# Tuning a minibinder against an actinomycete monooxygenase

The target is an antibiotic biosynthesis monooxygenase from Actinomycetes, or one domain of it: MVIVSGHLVVDPAAREDYLDGCRDVVRAARESPGCLDFALSADLLDPARINILELWESQAAVDSFRGDGVGEEQGAAIRSASVHEHDVATTRRLA

The starting design is a 67-residue minibinder: SRERMKREIEEIKKIAEETGNPFFKRLYKIVKELYDKGEDEKVIAEYMFYWPAAKNSAEQELRERRR

This is the structural model for those sequences.
Amino acid sequence: MVIVSGHLVVDPAAREDYLDGCRDVVRAARESPGCLDFALSADLLDPARINILELWESQAAVDSFRGDGVGEEQGAAIRSASVHEHDVATTRRLA
Amino acid sequence: SRERMKREIEEIKKIAEETGNPFFKRLYKIVKELYDKGEDEKVIAEYMFYWPAAKNSAEQELRERRR
Repeated sequence: MVIVSGHLVVDPAAREDYLDGCRDVVRAARESPGCLDFALSADLLDPARINILELWESQAAVDSFRGDGVGEEQGAAIRSASVHEHDVATTRRLA
Repeated sequence: SRERMKREIEEIKKIAEETGNPFFKRLYKIVKELYDKGEDEKVIAEYMFYWPAAKNSAEQELRERRR
């Protein structure tokens, strides 16, 4: 299982409009094969911050969704230092 | 690079025009303005994080409509 977590930093004045435009991205992700969960959320305290949480069955599933996961220059230019992938060996339900 | 960023922004414009999709229209407006001002590419890239995924989804939808 792969978890993608972190945040984006945007202009506080642009955050609402940007997130509104992201509705189709969230829908497409949740409909993608192997997507277990996908959320983009405005941070409660920091008006510039958008929180990211993605859960995927496999690395292949997340790579298929992201579309350009192996583009050397393009991947480096777009990848934020504040967003990371985590390879999860096990999960345990709490509730 | 700045050269690659310029190419990506122009591609966003093209897809915005082809699809009429609000995500691409809003993204283009934001990143084009920042780019023209000489904004740091790391700042611009924050807005573009989901751009490749959105492009992939939009291209599939366009092919389906042409059938």

Binder helix 3 lays F49 against target L8, I52, R66 and V83, and Y50 against a largely hydrophobic patch that includes target V25, F38 and L40. Binder helix 2 meets a target helix carrying the acidic residues D17, D20 and D24.

Nothing here is measured in an assay: every structure and every effect on binding is a model's prediction. Each mutant is compared with its parent, the best design so far.

## R26I

The modeled complex suggests that R26I greatly loosens binding. In the parent, R26 on binder helix 2 forms a salt bridge with target D20 and a hydrogen bond to the backbone of target D17. Isoleucine's side chain can make neither, which may explain the loss, although the mutant cannot be placed reliably enough to check.

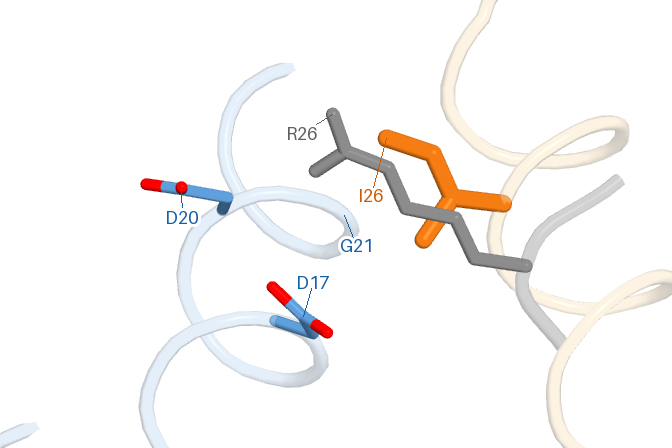
R26I beside target D17, D20 and G21, with the old side chain in gray, the new one in orange and target residues in blue. Here and below, any dashes link polar atoms that lie close in one sampled model; the text goes by what most predictions agree on, which may be fewer bonds.

## Q60K

Variant Q60K shows a predicted gain in affinity. Q60, on binder helix 3, has no stable partner, while lysine just grazes target S64. Its long, charged side chain may suit this polar edge, but so light a contact hardly explains the gain. This mutant becomes the parent.

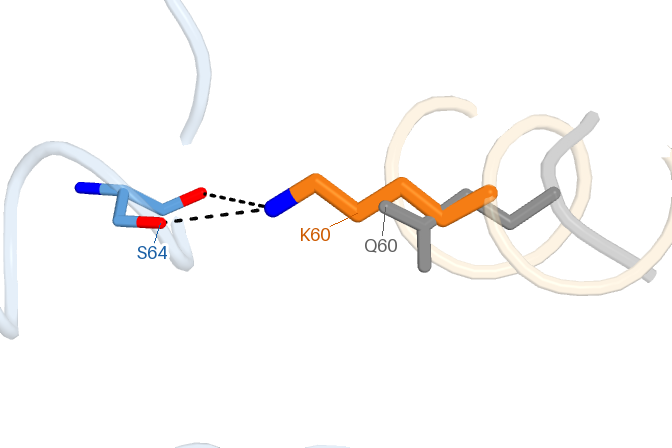
Q60K beside target S64.

## R26N

The R26N substitution is predicted to leave affinity about the same. Asparagine keeps the hydrogen bond to the backbone of target D17 but gives up this parent's salt bridges with target D17 and D20. The charge therefore seems dispensable here when a hydrogen bond remains. The parent keeps R26.

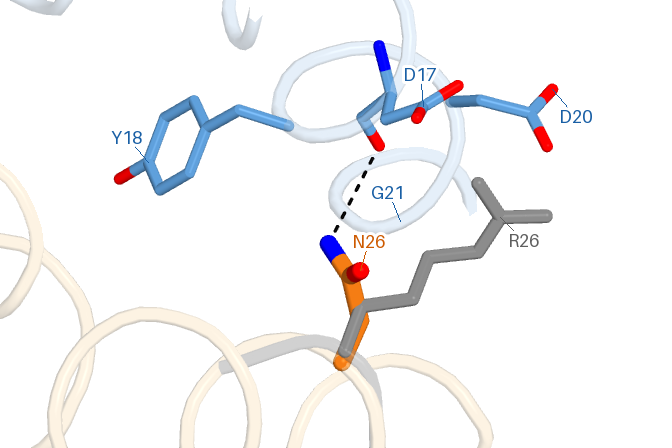
R26N with target D17, Y18, D20 and G21.

## A54I

For A54I, the computed call is worse. On binder helix 3, A54 only brushes target V25, and isoleucine rests firmly against it. Elsewhere, however, binder R26 loses its packing with target D20, binder F49 its contact with target I52, and binder N56 its hydrogen bond to target S64. The added bulk probably unsettles the wider fit.

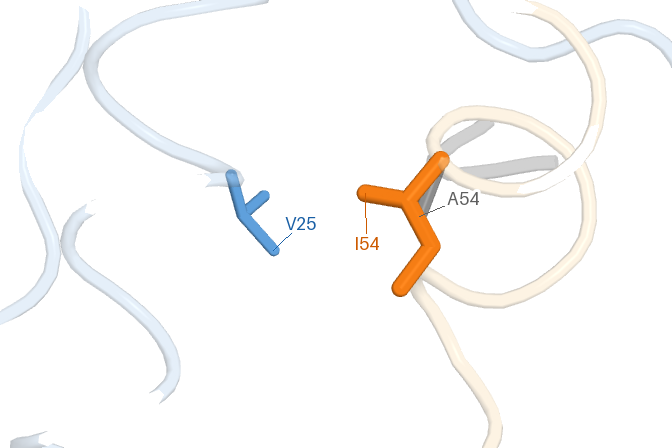
A54I beside target V25.

## A53V

Modeled in complex with the target, A53V is seemingly a weaker binder. A53, on binder helix 3, nestles against target F65 and R66, whereas valine keeps only F65. Binder F23 also parts from target V25, and binder Y50 loses packing with target E54 and F65. A branched side chain may hold the helix away where it needs to lie close.

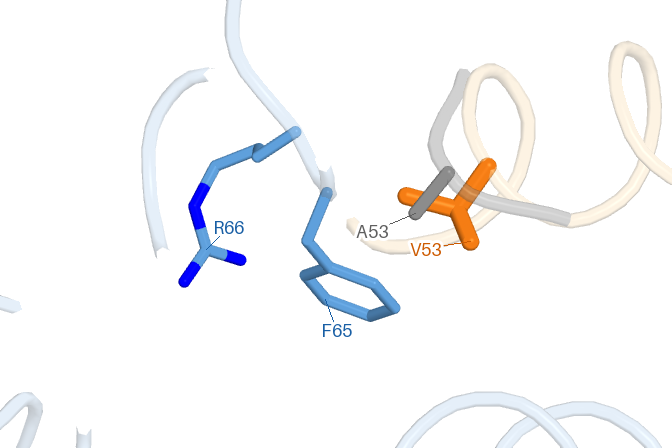
A53V with target F65 and R66.

## P52N

The P52N mutant is predicted to bind far less tightly than the parent. P52, on binder helix 3, only skims target R66 and Q74, and the mutant has no reliable placement. Those faint contacts do not explain so large a loss. Proline's constrained backbone may instead shape the helix that carries binder F49, Y50 and A53.

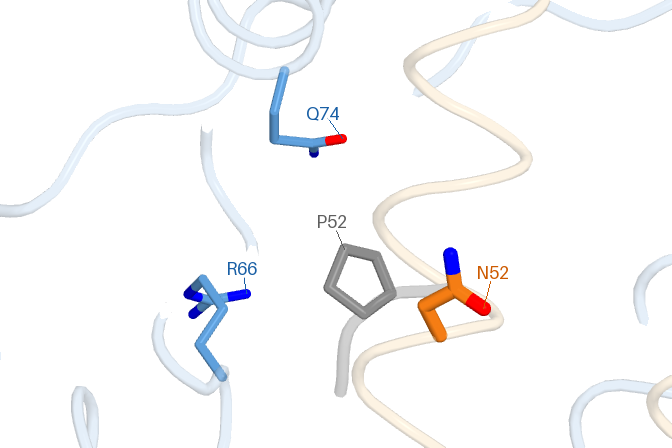
P52N laid onto the parent's pose, with target R66 and Q74.

## A54F

The modeled complex suggests that A54F loosens binding. Where alanine hardly reaches target V25, phenylalanine presses on both V25 and C22, and binder E8 gains contact with target I78. But binder F23 trades target C22 and V25 for Y18, and binder R26 loses its hydrogen bond to target D17. The new ring seems to compete with F23. As with A54I, local contact comes at a cost elsewhere.

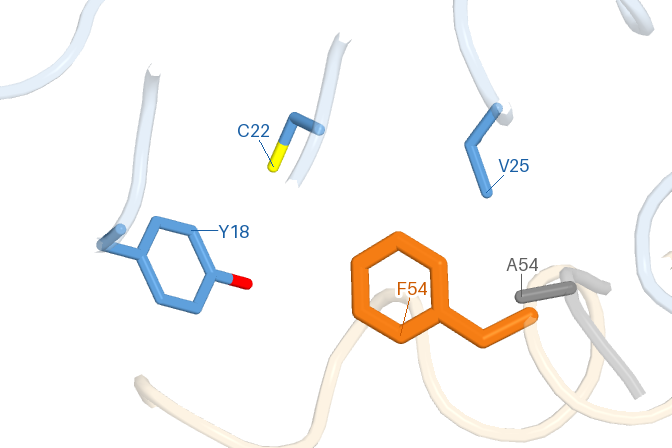
A54F with target Y18, C22 and V25.

## F49I+N56K

Variant F49I+N56K shows a large predicted loss in affinity. Both positions lie on binder helix 3, where F49 covers target L8, I52 and V83, and N56 hydrogen-bonds to the backbone of target S64 and F65. Isoleucine offers less surface than the ring, and lysine lacks asparagine's compact amide. The mutant's placement is uncertain, and either substitution or both could be responsible.

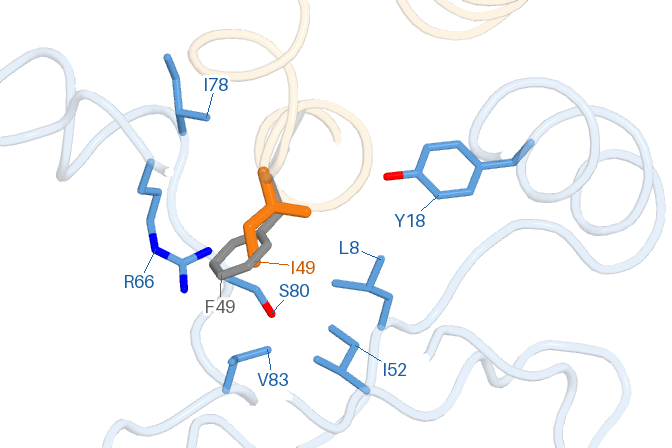
F49I with target L8, Y18, I52, R66, I78, S80 and V83.

## I30V+A53Q

The I30V+A53Q pair is expected to compromise affinity severely. On binder helix 2, I30 leans on target Y18, while the shorter valine makes no lasting contact. Glutamine at binder position 53 keeps target F65, reaches target V25, and has a backbone hydrogen bond to target R66 in place of alanine's packing.

Binder F23 again swaps target C22 and V25 for Y18, and binder R26 loses its hydrogen bond to target D17. Binder Y50 gains target L8, but binder E61 comes near the like-charged target D24. Crowding at position 53 would fit the A53V result, though the two substitutions cannot be separated here.

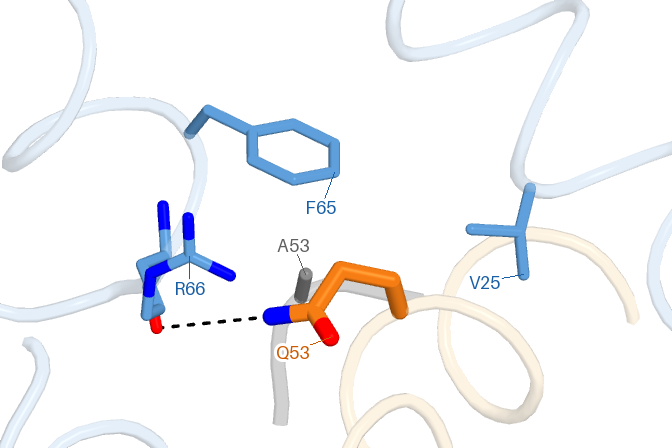
A53Q with target V25, F65 and R66.

## R26I on the Q60K parent

For R26I on this parent, the computed call is far worse. Isoleucine rests against target D17, but arginine's hydrogen bond and its salt bridges to target D17 and D20 are gone. Binder Y50 also loses packing with target E54 and F65. Since asparagine is tolerated, this parent appears to need a polar attachment to the acidic helix.

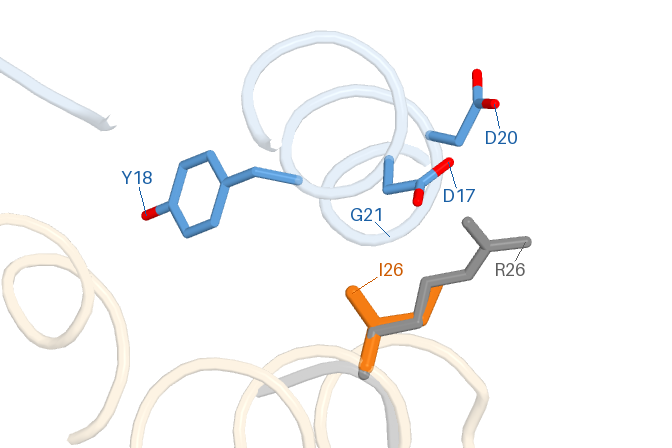
R26I with target D17, Y18, D20 and G21.

## P22K

Modeled with the target, P22K is seemingly a stronger binder. At the start of binder helix 2, proline only grazes target D24. Lysine lies along target D20 and G21, forms a salt bridge with D20, and hydrogen-bonds through its backbone to D24. Binder N21 also settles against target D24.

Lysine brings both a positive charge and the backbone NH that proline lacks, and either could help beside these aspartates. P22K joins Q60K in the parent.

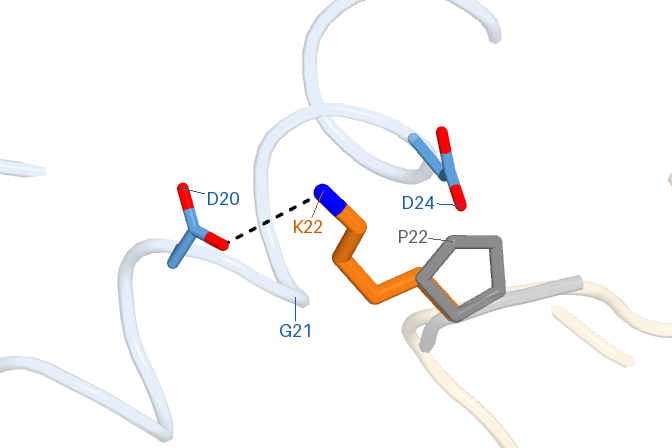
P22K with target D20, G21 and D24.

## N56I

The N56I mutant is predicted to bind less tightly than the parent. Binder N56 hydrogen-bonds to the backbone of target S64 and F65 and sits against target G67. Isoleucine merely skims that stretch, and binder A53 loses its packing with target R66. Exposed backbone offers polar partners, which a hydrocarbon side chain probably leaves unsatisfied.

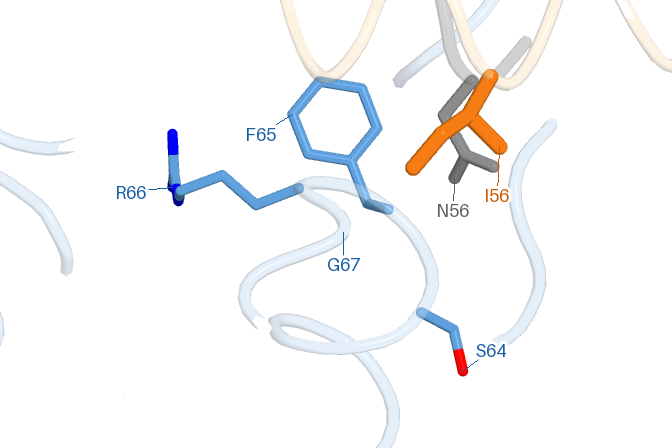
N56I with target S64, F65, R66 and G67.

## N21K+R26I

The modeled complex suggests that N21K+R26I tightens binding. In the loop before binder helix 2, K21 touches target D24 more lightly than asparagine does. Binder I26 rests on target D17 without arginine's hydrogen bond or salt bridges. Binder F23 gains contact with target D24, while binder Y50 loses target F65.

These contacts do not readily explain the gain. One possibility is that binder K21 and K22 supply enough positive charge near the acidic helix to free position 26 for a nonpolar residue. Both substitutions are carried forward.

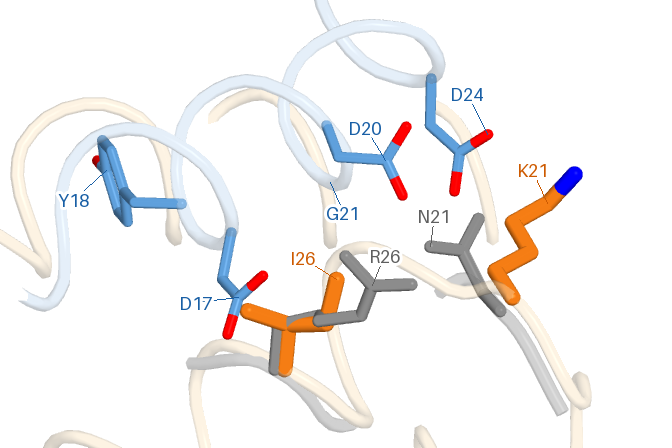
N21K+R26I with target D17, Y18, D20, G21 and D24.

## I26R+P52I

Variant I26R+P52I shows a large predicted loss in affinity. In the parent, binder I26 contacts target D17 and binder P52 contacts target V70, but the mutant finds no dependable binding position. Arginine is accommodated in earlier parents, and P52N also fares very poorly, so suspicion falls on losing the proline. The pair does not isolate that effect.

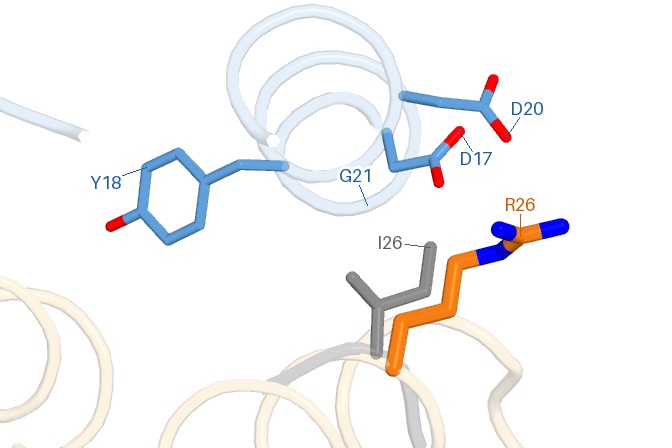
I26R, with the mutant laid onto the parent's pose, beside target D17, Y18, D20 and G21.

## F49D+A53F

The F49D+A53F pair is expected to compromise affinity severely. Binder F49 normally covers target L8, I52 and V83, a nonpolar surface where burying aspartate should be costly. Binder A53 lies against target F65 and R66, close enough for a backbone-to-backbone hydrogen bond with R66, which likely leaves little room for a ring. Without a trustworthy model of the mutant complex, either explanation remains possible.

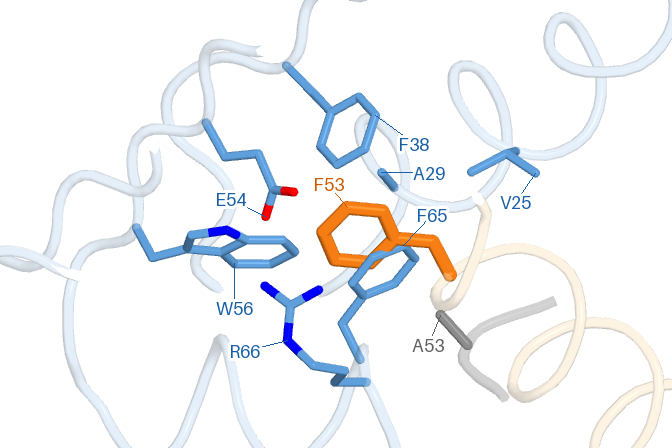
A53F, with the mutant laid onto the parent's pose, among target V25, A29, F38, E54, W56, F65 and R66.

## K21N

For K21N, the computed call is far worse. Binder K21 only brushes target D24, and asparagine here holds no stable contact. The binder shifts, and its K22 loses both the packing against target D20 and G21 and the backbone hydrogen bond to target D24.

This reversion isolates position 21: with I26 present, the lysine matters greatly to the prediction. Attraction to the nearby aspartates, which needs no close contact, is a plausible reason. The parent keeps K21.

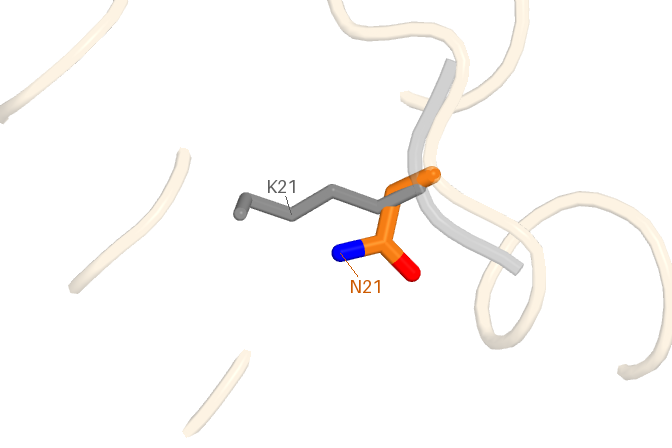
K21N, with the old binder laid onto the new pose and no target residue close enough to be drawn.

## K60R

Modeled with the target, K60R is seemingly no different as a binder. In this parent, binder K60 hydrogen-bonds to the backbone of target S64. Arginine only grazes that residue, while binder Y50 regains target F65. These changes may offset each other, or either long, positive side chain may suffice. K60 stays.

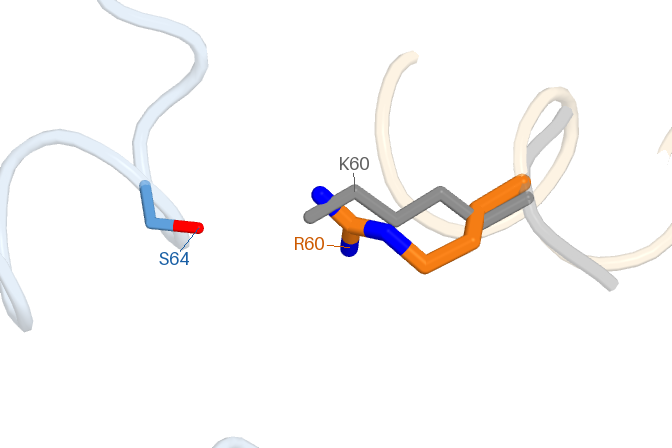
K60R beside target S64.

## K22L

The K22L mutant is predicted to bind about as tightly as the parent. Leucine loses the salt bridge with target D20 but keeps the packing against target D20 and G21 and the backbone hydrogen bond to target D24. This suggests that packing and a free backbone NH matter more than charge at binder position 22, at least with K21 next door. K22 stays.

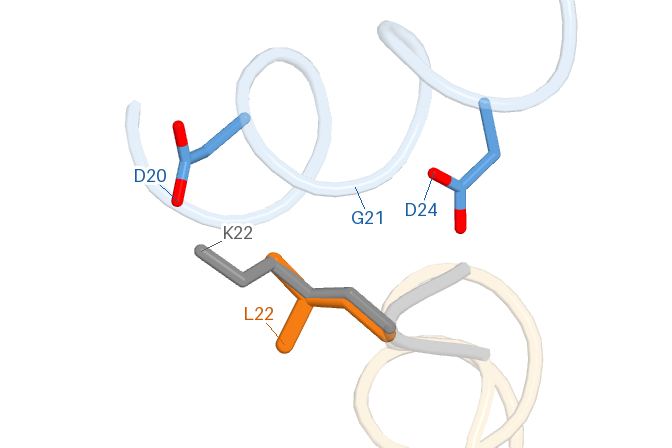
K22L with target D20, G21 and D24.

## The best design

The best design carries N21K+P22K+R26I+Q60K: SRERMKREIEEIKKIAEETGKKFFKILYKIVKELYDKGEDEKVIAEYMFYWPAAKNSAEKELRERRR

It is predicted to bind far better than the starting design, and its interface is modeled with confidence.

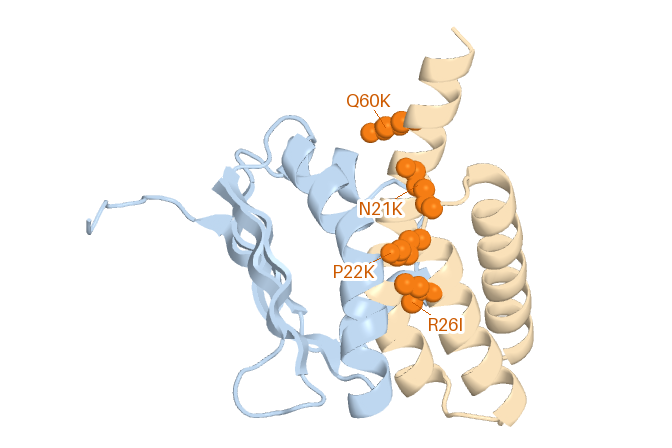
The whole final complex, with the target in pale blue, the binder in pale orange and the side chains that differ from the start as orange spheres.

## What this target wants from a binder

The predictions favor an aromatic core on binder helix 3. F49 covers target L8, I52 and V83, while Y50 lies among target V25, F38, L40 and I52 and hydrogen-bonds to target E54. Binder Y47 meets target V10 and Y18, and binder E46 bonds to the backbone of target V9. From binder helix 2, F23 and I30 add nonpolar contact with the target helix. Support for these roles is mainly structural, since none of these positions is substituted alone.

Further along binder helix 3, the predictions favor a close fit: proline at 52, small alanines at 53 and 54, asparagine at 56 to bond with the target backbone, and lysine or arginine at 60.

Facing target D17, D20 and D24, they favor lysine at binder position 21 and a residue at 22 that packs and offers a backbone NH, such as lysine or leucine. Binder position 26 depends on its neighbors. Arginine and asparagine serve about equally alongside N21 and P22, whereas isoleucine fares well only in designs that carry K21.

The changes to avoid, by these predictions, are adding bulk at binder positions 53 or 54, replacing P52, making position 56 nonpolar, pairing I26 with N21 and, less certainly, removing the ring at 49.